# Mutating a nanobody against precorrin-2 dehydrogenase

The target is precorrin-2 dehydrogenase from Paenibacillus.

Target sequence: MEKNASNGYYPVALKMAGKRCLVAGGGKVAERKLMGLLEAGADRVVLISPAVTEAIQKLSDIGAIEWLPRACSVKSDLSGAWLVIAATNDRELNAAIAEEAERLGILSNIADDYERGSFITPSVIRKGRLLISVTATGASPVFAKAVSRELESRYGQRYADALERLNELRRLAQEKIEDRMLKEKVLRLAADECLTMKHSMGHAEDWLHRLIDRTKGGLQDEQQQQ

Starting nanobody, numbered sequentially rather than by an antibody scheme: QLQLQESGPGLVKPSETLSLTCTVSGGSINMPVFIWGWIRQPPGKGLEWIGHILHNGITDYNPSLENRVTISVDTSKNQFSLKLSSVTAADTAVYYCARGLRKRSPLTFGDVRGQGTLVTVSS

Backbone model:
């Protein structure tokens, strides 16, 4: 039996809203994978398992997911899914899900087999709109987790706060600045201020006006130096 | 028993900032499936969605108000807040905080709502 020499991985951030996601399994592994999908904004999740954890039951009760209290049927349950996570305690069922998902062209993650399926889930750090993911591509989960913990320690809550402010500023700039070149320079200056100054900027509209003034002052100074 | 309770001044002067806090009890605000938001009802009018925030601080605001609105969350205190700047008499309303499911945004009719607090903008 010959293994592929290596698999390539194309790192992506997927928009999860509107995508039909299937989770096979209801144990702690399935719960962890489910929570990852929900954190990412998945809003069309069906979980199929004879039994579930208390946390999964509560999510079903409030309507965050749909729980089907039965074993997954490989031939009938995958149809129409955009992705599937196989996280049952039955290794043969998980393998059958992987095989059927590949046949149907459905994205698949197999919790107990890194080599099967079509995608992997990296270690993830979320600080508001800042998303950092780390994978060692299966070489060392322990190493990947260590790198992730270092990054989480380094990138604290102030980055989340800064990105909310930058998002608000970008919206205002798109509304109020017609000159594409000026808008780009203003947004670059705003990001630089957040990365270097580490202090509150006040209301977003006042901040925008100050950035415009600084950008125009800088352009004038550059022209005078010719 | 999840309960939401609004608090803050009931009278705000024109041009100043309206500030309200919602205290959440009987449940945790730190859950990815929920949104936490503010709705208001001006006298004699229907409900108006102001905006909402996720547990991780990501916000979404009503476009008609977004230049004046800031919503914040403090998961350690199980609270979230509203600031509405540059108020006028048109901002007089009963203000409600509410919880909804993230997948059913925007939060017009949330599954849990506070009792509401009247805020009057007057000199």
């Amino acid at each position: 039996m010959e293994k592929n020499a290596s698999n390539g991985y194309y790192p992506v951030a997927l928009k999860m809203a509107g995508k039909r996601c299937l989770v096979a399994g209801g144990g702690k592994v399935a719960e962890r994978k489910l929570m990852g999908l929900l954190e990412a904004g998945a809003d069309r999740v069906v979980l199929i398992s004879p039994a579930v954890t208390e946390a999964i039951q509560k999510l079903s009760d409030i309507g965050a997911i749909e729980w089907l209290p039965r074993a997954c049927s490989v031939k009938s349950d995958l149809s129409g899914a955009w992705l599937v996570i196989a996280a049952t305690n039955d290794r043969e069922l998980n393998a059958a899900i992987a095989e059927e998902a590949e046949r149907l062209g459905i994205l698949s993650n197999i919790a107990d087999d890194y080599e099967r399926g079509s995608f992997i889930t990296p270690s993830v750090i979320r600080k508001g709109r800042l998303l950092i993911s780390v994978t060692a591509t299966g070489a060392s989960p322990v190493f990947a987790k260590a790198v992730s913990r270092e990054l989480e320690s380094r990138y604290g809550q102030r980055y989340a706060d800064a990105l909310e402010r930058l998002n608000e500023l970008r919206r205002l700039a798109q509304e109020k600045i017609e000159d594409r070149m000026l808008k780009e320079k203003v947004l670059r200056l705003a990001a630089d201020e957040c990365l270097t100054m580490k202090h509150s900027m006040g209301h977003a509209e006042d901040w925008l006006h100050r950035l415009i003034d600084r950008t125009k002052g800088g352009l004038q100074d550059e022209q005078q130096q010719q | 028993q999840l309960q939401l309770q609004e608090s803050g001044p009931g009278l705000v002067k024109p041009s100043e900032t309206l500030s309200l806090t919602c205290t959440v009890s009987g449940g945790s605000i730190n859950m990815p499936v929920f949104i936490w938001g503010w709705i208001r009802q001006p006298p004699g009018k229907g409900l108006e969605w102001i905006g909402h925030i996720l547990h991780n601080g990501i916000t979404d605001y009503n476009p008609s108000l977004e230049n004046r609105v800031t919503i914040s969350v403090d998961t350690s205190k199980n609270q979230f807040s509203l600031k509405l700047s540059s108020v006028t008499a048109a901002d007089t309303a009963v203000y409600y905080c509410a919880r909804g499911l993230r997948k059913r945004s925007p939060l017009t009719f949330g599954d849990v709502r506070g009792q509401g607090t009247l805020v009057t903008v007057s000199s």

Every structure and binding outcome here is a computed prediction, and none comes from measurement.

## Trial 1: P32W and L101I

With P32W in CDR1 and L101I in CDR3, computed binding goes down sharply from the starting design. Originally, P32 rests against target M35 and E39, and L101 against target I62. The variant cannot be placed reliably on the target. Tryptophan may be too bulky for the proline's site, but either mutation could be responsible. The starting design remains the parent sequence.

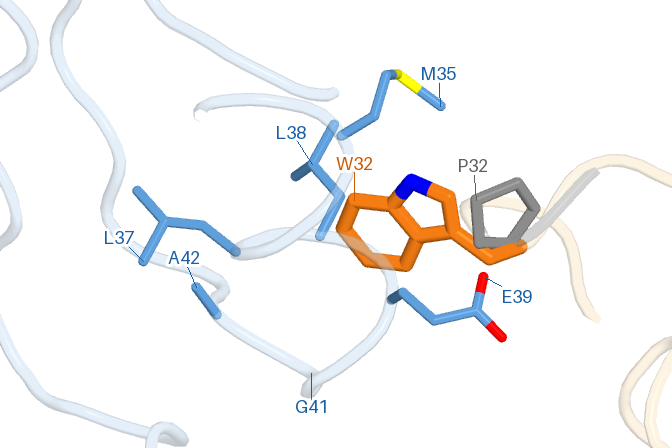
P32W laid onto the earlier design's pose near target M35, L38 and E39, with the old side chain gray, the new one orange and target residues blue. Here and below, any dashes link polar atoms that lie close in one sampled model; the text counts only contacts that most of the models share.

## Trial 2: F34W and F109K

Predicted affinity increases with F34W in CDR1 and F109K in CDR3. Both aromatic residues at position 34 lie against target I62, and the larger tryptophan may cover this hydrophobic helix residue more fully. Position 109 makes no lasting target contact before or after, and binder V33 loses its packing on target L59. The contacts do not settle which mutation helps, and both enter the parent sequence.

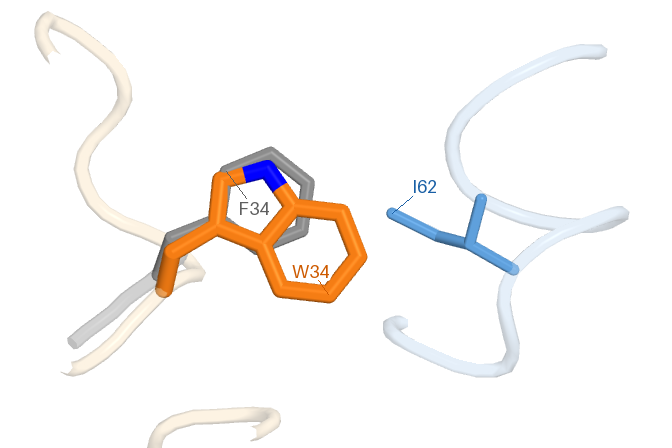
F34W beside target I62.

## Trial 3: G57A and T59R

The CDR2 mutations G57A and T59R together raise computed binding. T59 hydrogen-bonds to target E164 and, through its backbone, to target R129. R59 instead packs against E164 and forms a salt bridge with target D161, so a long, positive side chain plausibly suits this acidic helix.

Position 57 shifts from grazing target E164 to grazing target G128, Q157 and A160. Nearby, binder N56 gains a hydrogen bond to target E39, while binder I58 leaves target R129. Both mutations are carried forward.

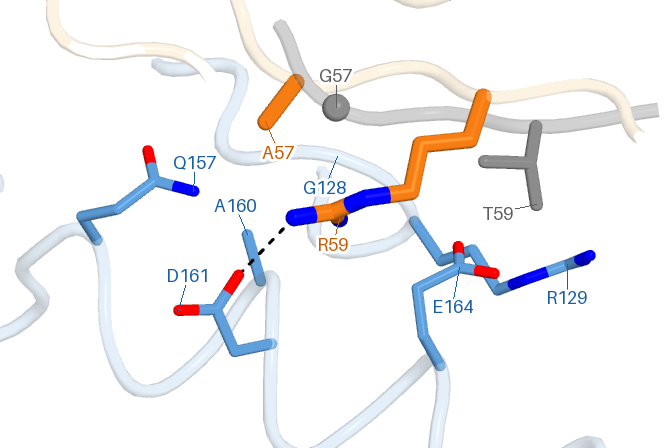
T59R and G57A with target G128, R129, Q157, A160, D161 and E164.

## Trial 4: K103E

K103E in CDR3 causes a large decrease in predicted affinity. The lysine lies against target D43 and A64 and hydrogen-bonds to the backbone of target G63, whereas the glutamate variant finds no dependable binding position. Glutamate cannot donate that hydrogen bond, and D43 probably repels its negative charge. The parent sequence keeps K103.

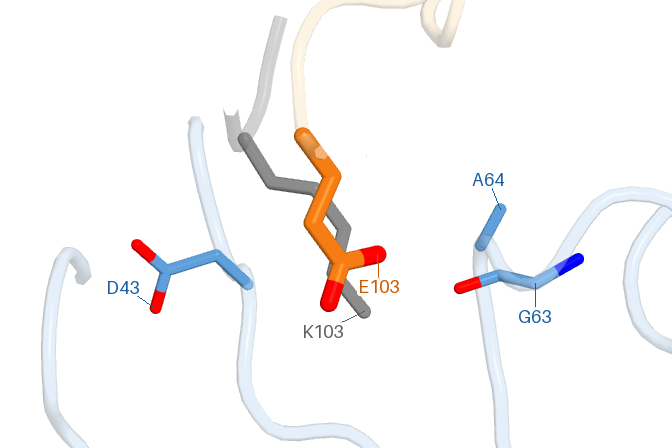
K103E near target D43, G63 and A64.

## Trial 5: K103Y

Computed binding goes down with K103Y. Tyrosine packs against target G41 and D43 but gives up the contact with target A64 and the bond to target G63. Elsewhere, binder S85 meets target H203, and binder N56 loses its bond to target E39. The penalty is milder than for glutamate, suggesting that a neutral ring avoids repulsion without replacing what lysine supplies. The mutation is discarded.

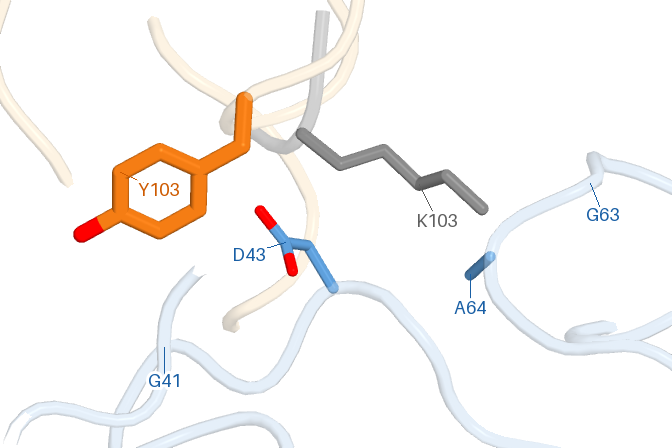
K103Y among target G41, D43, G63 and A64.

## Trial 6: N56L and R59N

When CDR2 takes N56L and R59N, predicted affinity decreases steeply. Like asparagine, L56 packs against target R126 and forms a backbone-to-backbone hydrogen bond with target G128, but its nonpolar side chain cannot bond to target E39. Binder H55 loses its E39 bond too. N59 still touches target E164 but has no charge to pair with target D161. Either set of polar losses could explain the result, and neither mutation is kept.

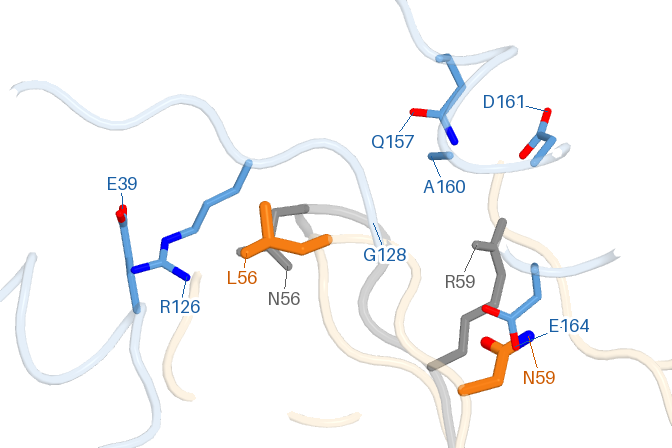
N56L and R59N with target E39, R126, G128, D161 and E164.

## Trial 7: H55R and A57K

H55R and A57K, both in CDR2, send computed binding far down. R55 replaces histidine's hydrogen bond to target E39 with a salt bridge. Where alanine only brushes the target, K57 packs against target Q157 and forms a salt bridge with target D161. Binder N56, however, loses its bond to E39.

These mostly attractive contacts do not explain so large a drop, although confining long, charged side chains may cost more than the bridges return. The parent sequence is unchanged.

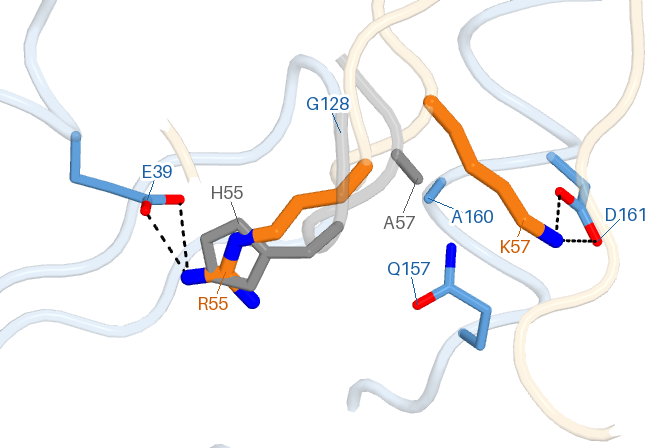
A57K and H55R with target E39, Q157 and D161.

## Trial 8: N56H and I58V

A large decrease in predicted affinity follows N56H and I58V in CDR2. H56 keeps none of asparagine's contacts with target E39, R126 and G128, and the shorter V58 only skims G128, where isoleucine packs against it. Binder K103 also loses contact with target A64. The loop seems to depend on closely fitting shapes, though the two effects cannot be separated. Both mutations are dropped.

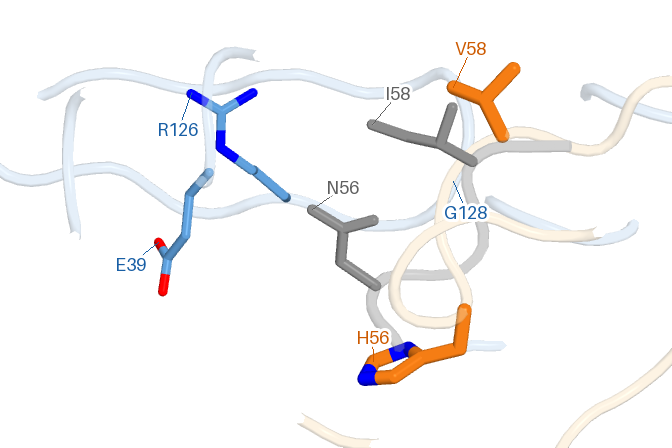
N56H and I58V near target E39, R126 and G128.

## Trial 9: W36Y

Computed binding goes up with W36Y in CDR1. Neither residue makes a persistent contact with the target, so direct contacts do not explain the gain. The smaller ring might alter how the binding loops are supported. Y36 joins the parent sequence.

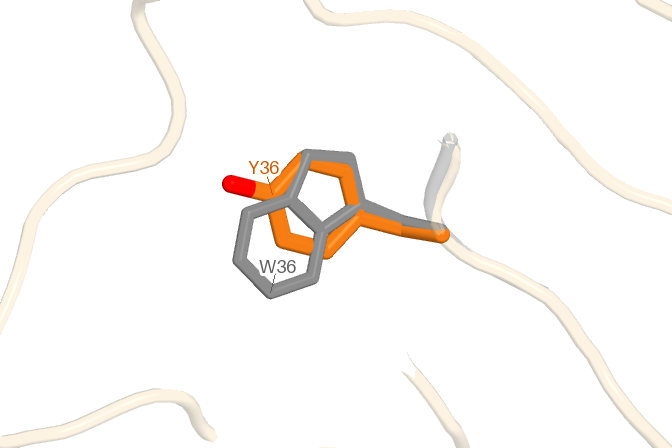
W36Y, with no target residue near enough to be drawn.

## Trial 10: P32R and N56D

Combining P32R in CDR1 with N56D in CDR2 greatly decreases predicted affinity. In the parent sequence, P32 sits against target M35, L38 and E39, while N56 links target E39, R126 and G128. The variant has no reliable placement. Aspartate may be repelled by E39, and arginine may fit poorly where compact proline sits, but neither idea is tested alone. The parent sequence stands.

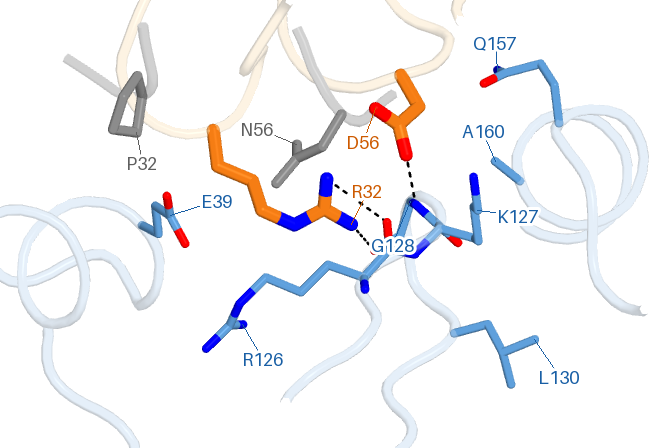
P32R and N56D with target E39, R126, K127 and G128.

## Trial 11: R59F

With R59F alone in CDR2, computed binding falls sharply. Phenylalanine preserves the packing against target E164 but loses arginine's salt bridge with target D161 and its hydrogen bond to the backbone of target A160. Binder P32 also leaves target L38.

New contacts do not compensate: the F59 backbone bonds to target R129, binder I58 packs against that residue, and binder N67 bonds to target E175. This single mutation supports the inference that arginine's charge and hydrogen bonding matter more than bulk here. R59 stays.

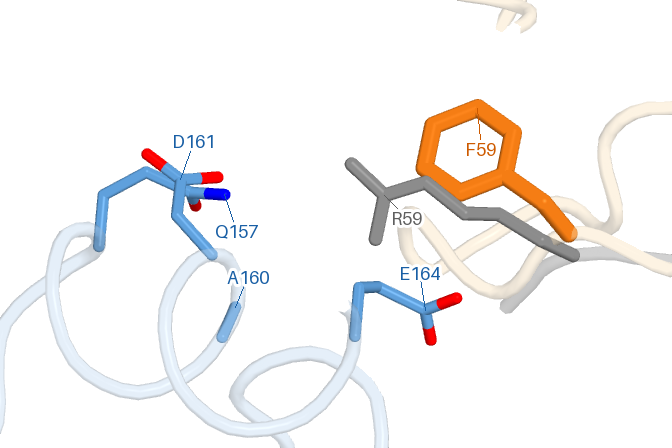
R59F beside target Q157, A160, D161 and E164.

## Trial 12: W34F and R59T

Predicted affinity decreases when W34F and R59T restore two starting residues. F34 still lies against target I62. T59 hydrogen-bonds to target R129 and E164 but lacks arginine's links to target A160 and D161.

Binder N56 trades its E39 bond and R126 packing on the target for packing against G128, and binder R102 loses its bond to target L38. Binder I58 and L101 gain contacts with target R129 and A64, respectively. The result fits a preference for arginine at position 59, though W34F may contribute. Neither reversion is adopted.

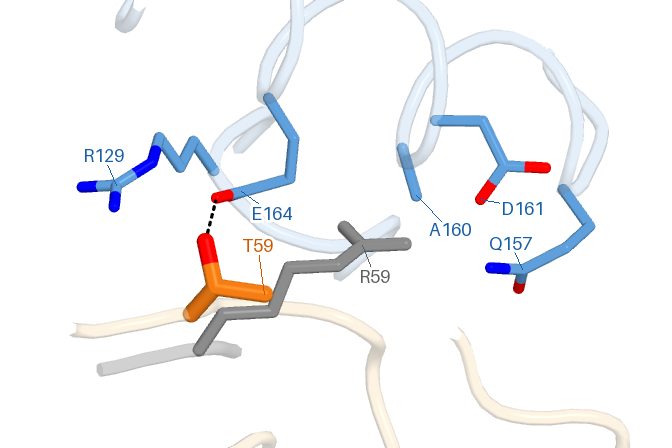
R59T with target R129, A160, D161 and E164.

## Trial 13: M31F and A57G

M31F in CDR1 and A57G in CDR2 bring computed binding down. F31 keeps methionine's contact with target M35 and also reaches target L59, which binder V33 no longer touches. G57 brushes target E164 in place of G128, Q157 and A160. Binder L101 gains target G63, while binder N56 loses target E39 and R126. The ring may displace V33, or glycine may loosen CDR2. The parent sequence retains M31 and A57.

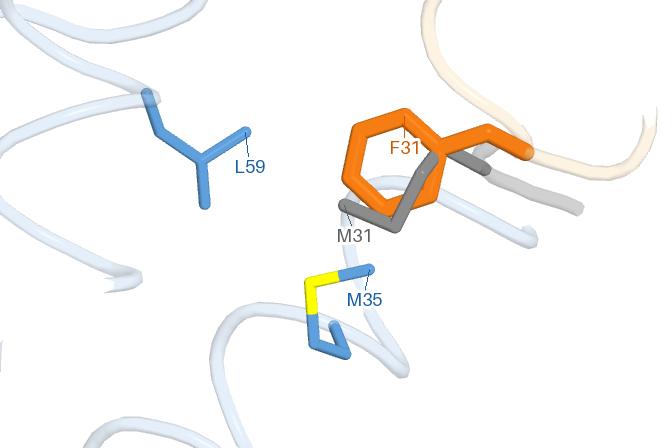
M31F beside target M35 and L59.

## Trial 14: V33Y

V33Y in CDR1 decreases predicted affinity by a wide margin. Valine nestles among target L38, L59 and A64, whereas tyrosine lies against target M35, L59 and I62. Binder P32 loses target L38, and binder N56 loses target E39 and R126. Binder I58, R59 and L101 gain interactions with target R129, E164 and G63, respectively. Such scattered changes suggest that tyrosine is too large for this hydrophobic site and shifts the interface. V33 is retained.

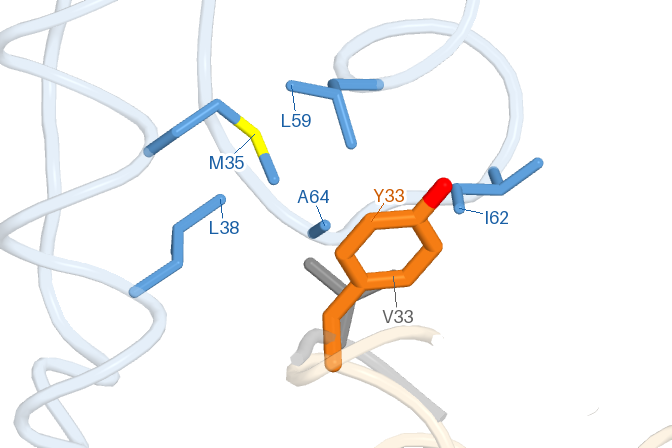
V33Y among target M35, L38, L59, I62 and A64.

## The design with F34W, W36Y, G57A, T59R and F109K

The best design overall is the parent sequence established in trial 9. Its predicted affinity is far higher than that of the starting nanobody, and its interface is modelled with moderate confidence.

Final sequence: QLQLQESGPGLVKPSETLSLTCTVSGGSINMPVWIYGWIRQPPGKGLEWIGHILHNAIRDYNPSLENRVTISVDTSKNQFSLKLSSVTAADTAVYYCARGLRKRSPLTKGDVRGQGTLVTVSS

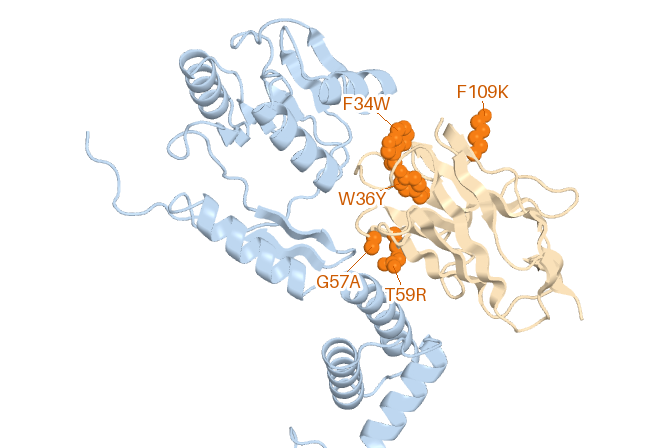
The whole final complex, with the target pale blue, the binder pale orange and side chains that differ from the start as orange spheres.

## What the target wants from a binder

On the target's hydrophobic helical patch of M35, L38, L59 and I62, the predictions favor compact binder residues P32 and V33, flanked by M31, W34 and L101. In CDR2 they favor H55 and N56 as hydrogen-bond partners for target E39, a small A57, I58 against target G128, and a positive R59 facing target D161.

In CDR3, K103 suits the site beside target D43 and G63, while R102 bonds to the backbone of target L38 and E39. Framework E66 and N67 meet target R171, although they, like R102, go untested. Y36 is favored without contacting the target.

Single mutations give the clearest support for V33, Y36, R59 and K103, while the other tested preferences rest on paired changes. The predictions argue against a bulky ring at binder position 33, a negative charge at 103, removal of the charge at 59, and disturbance of the contacts around N56. Extra packing or a new salt bridge is no guarantee of higher predicted affinity when existing contacts are lost along the way.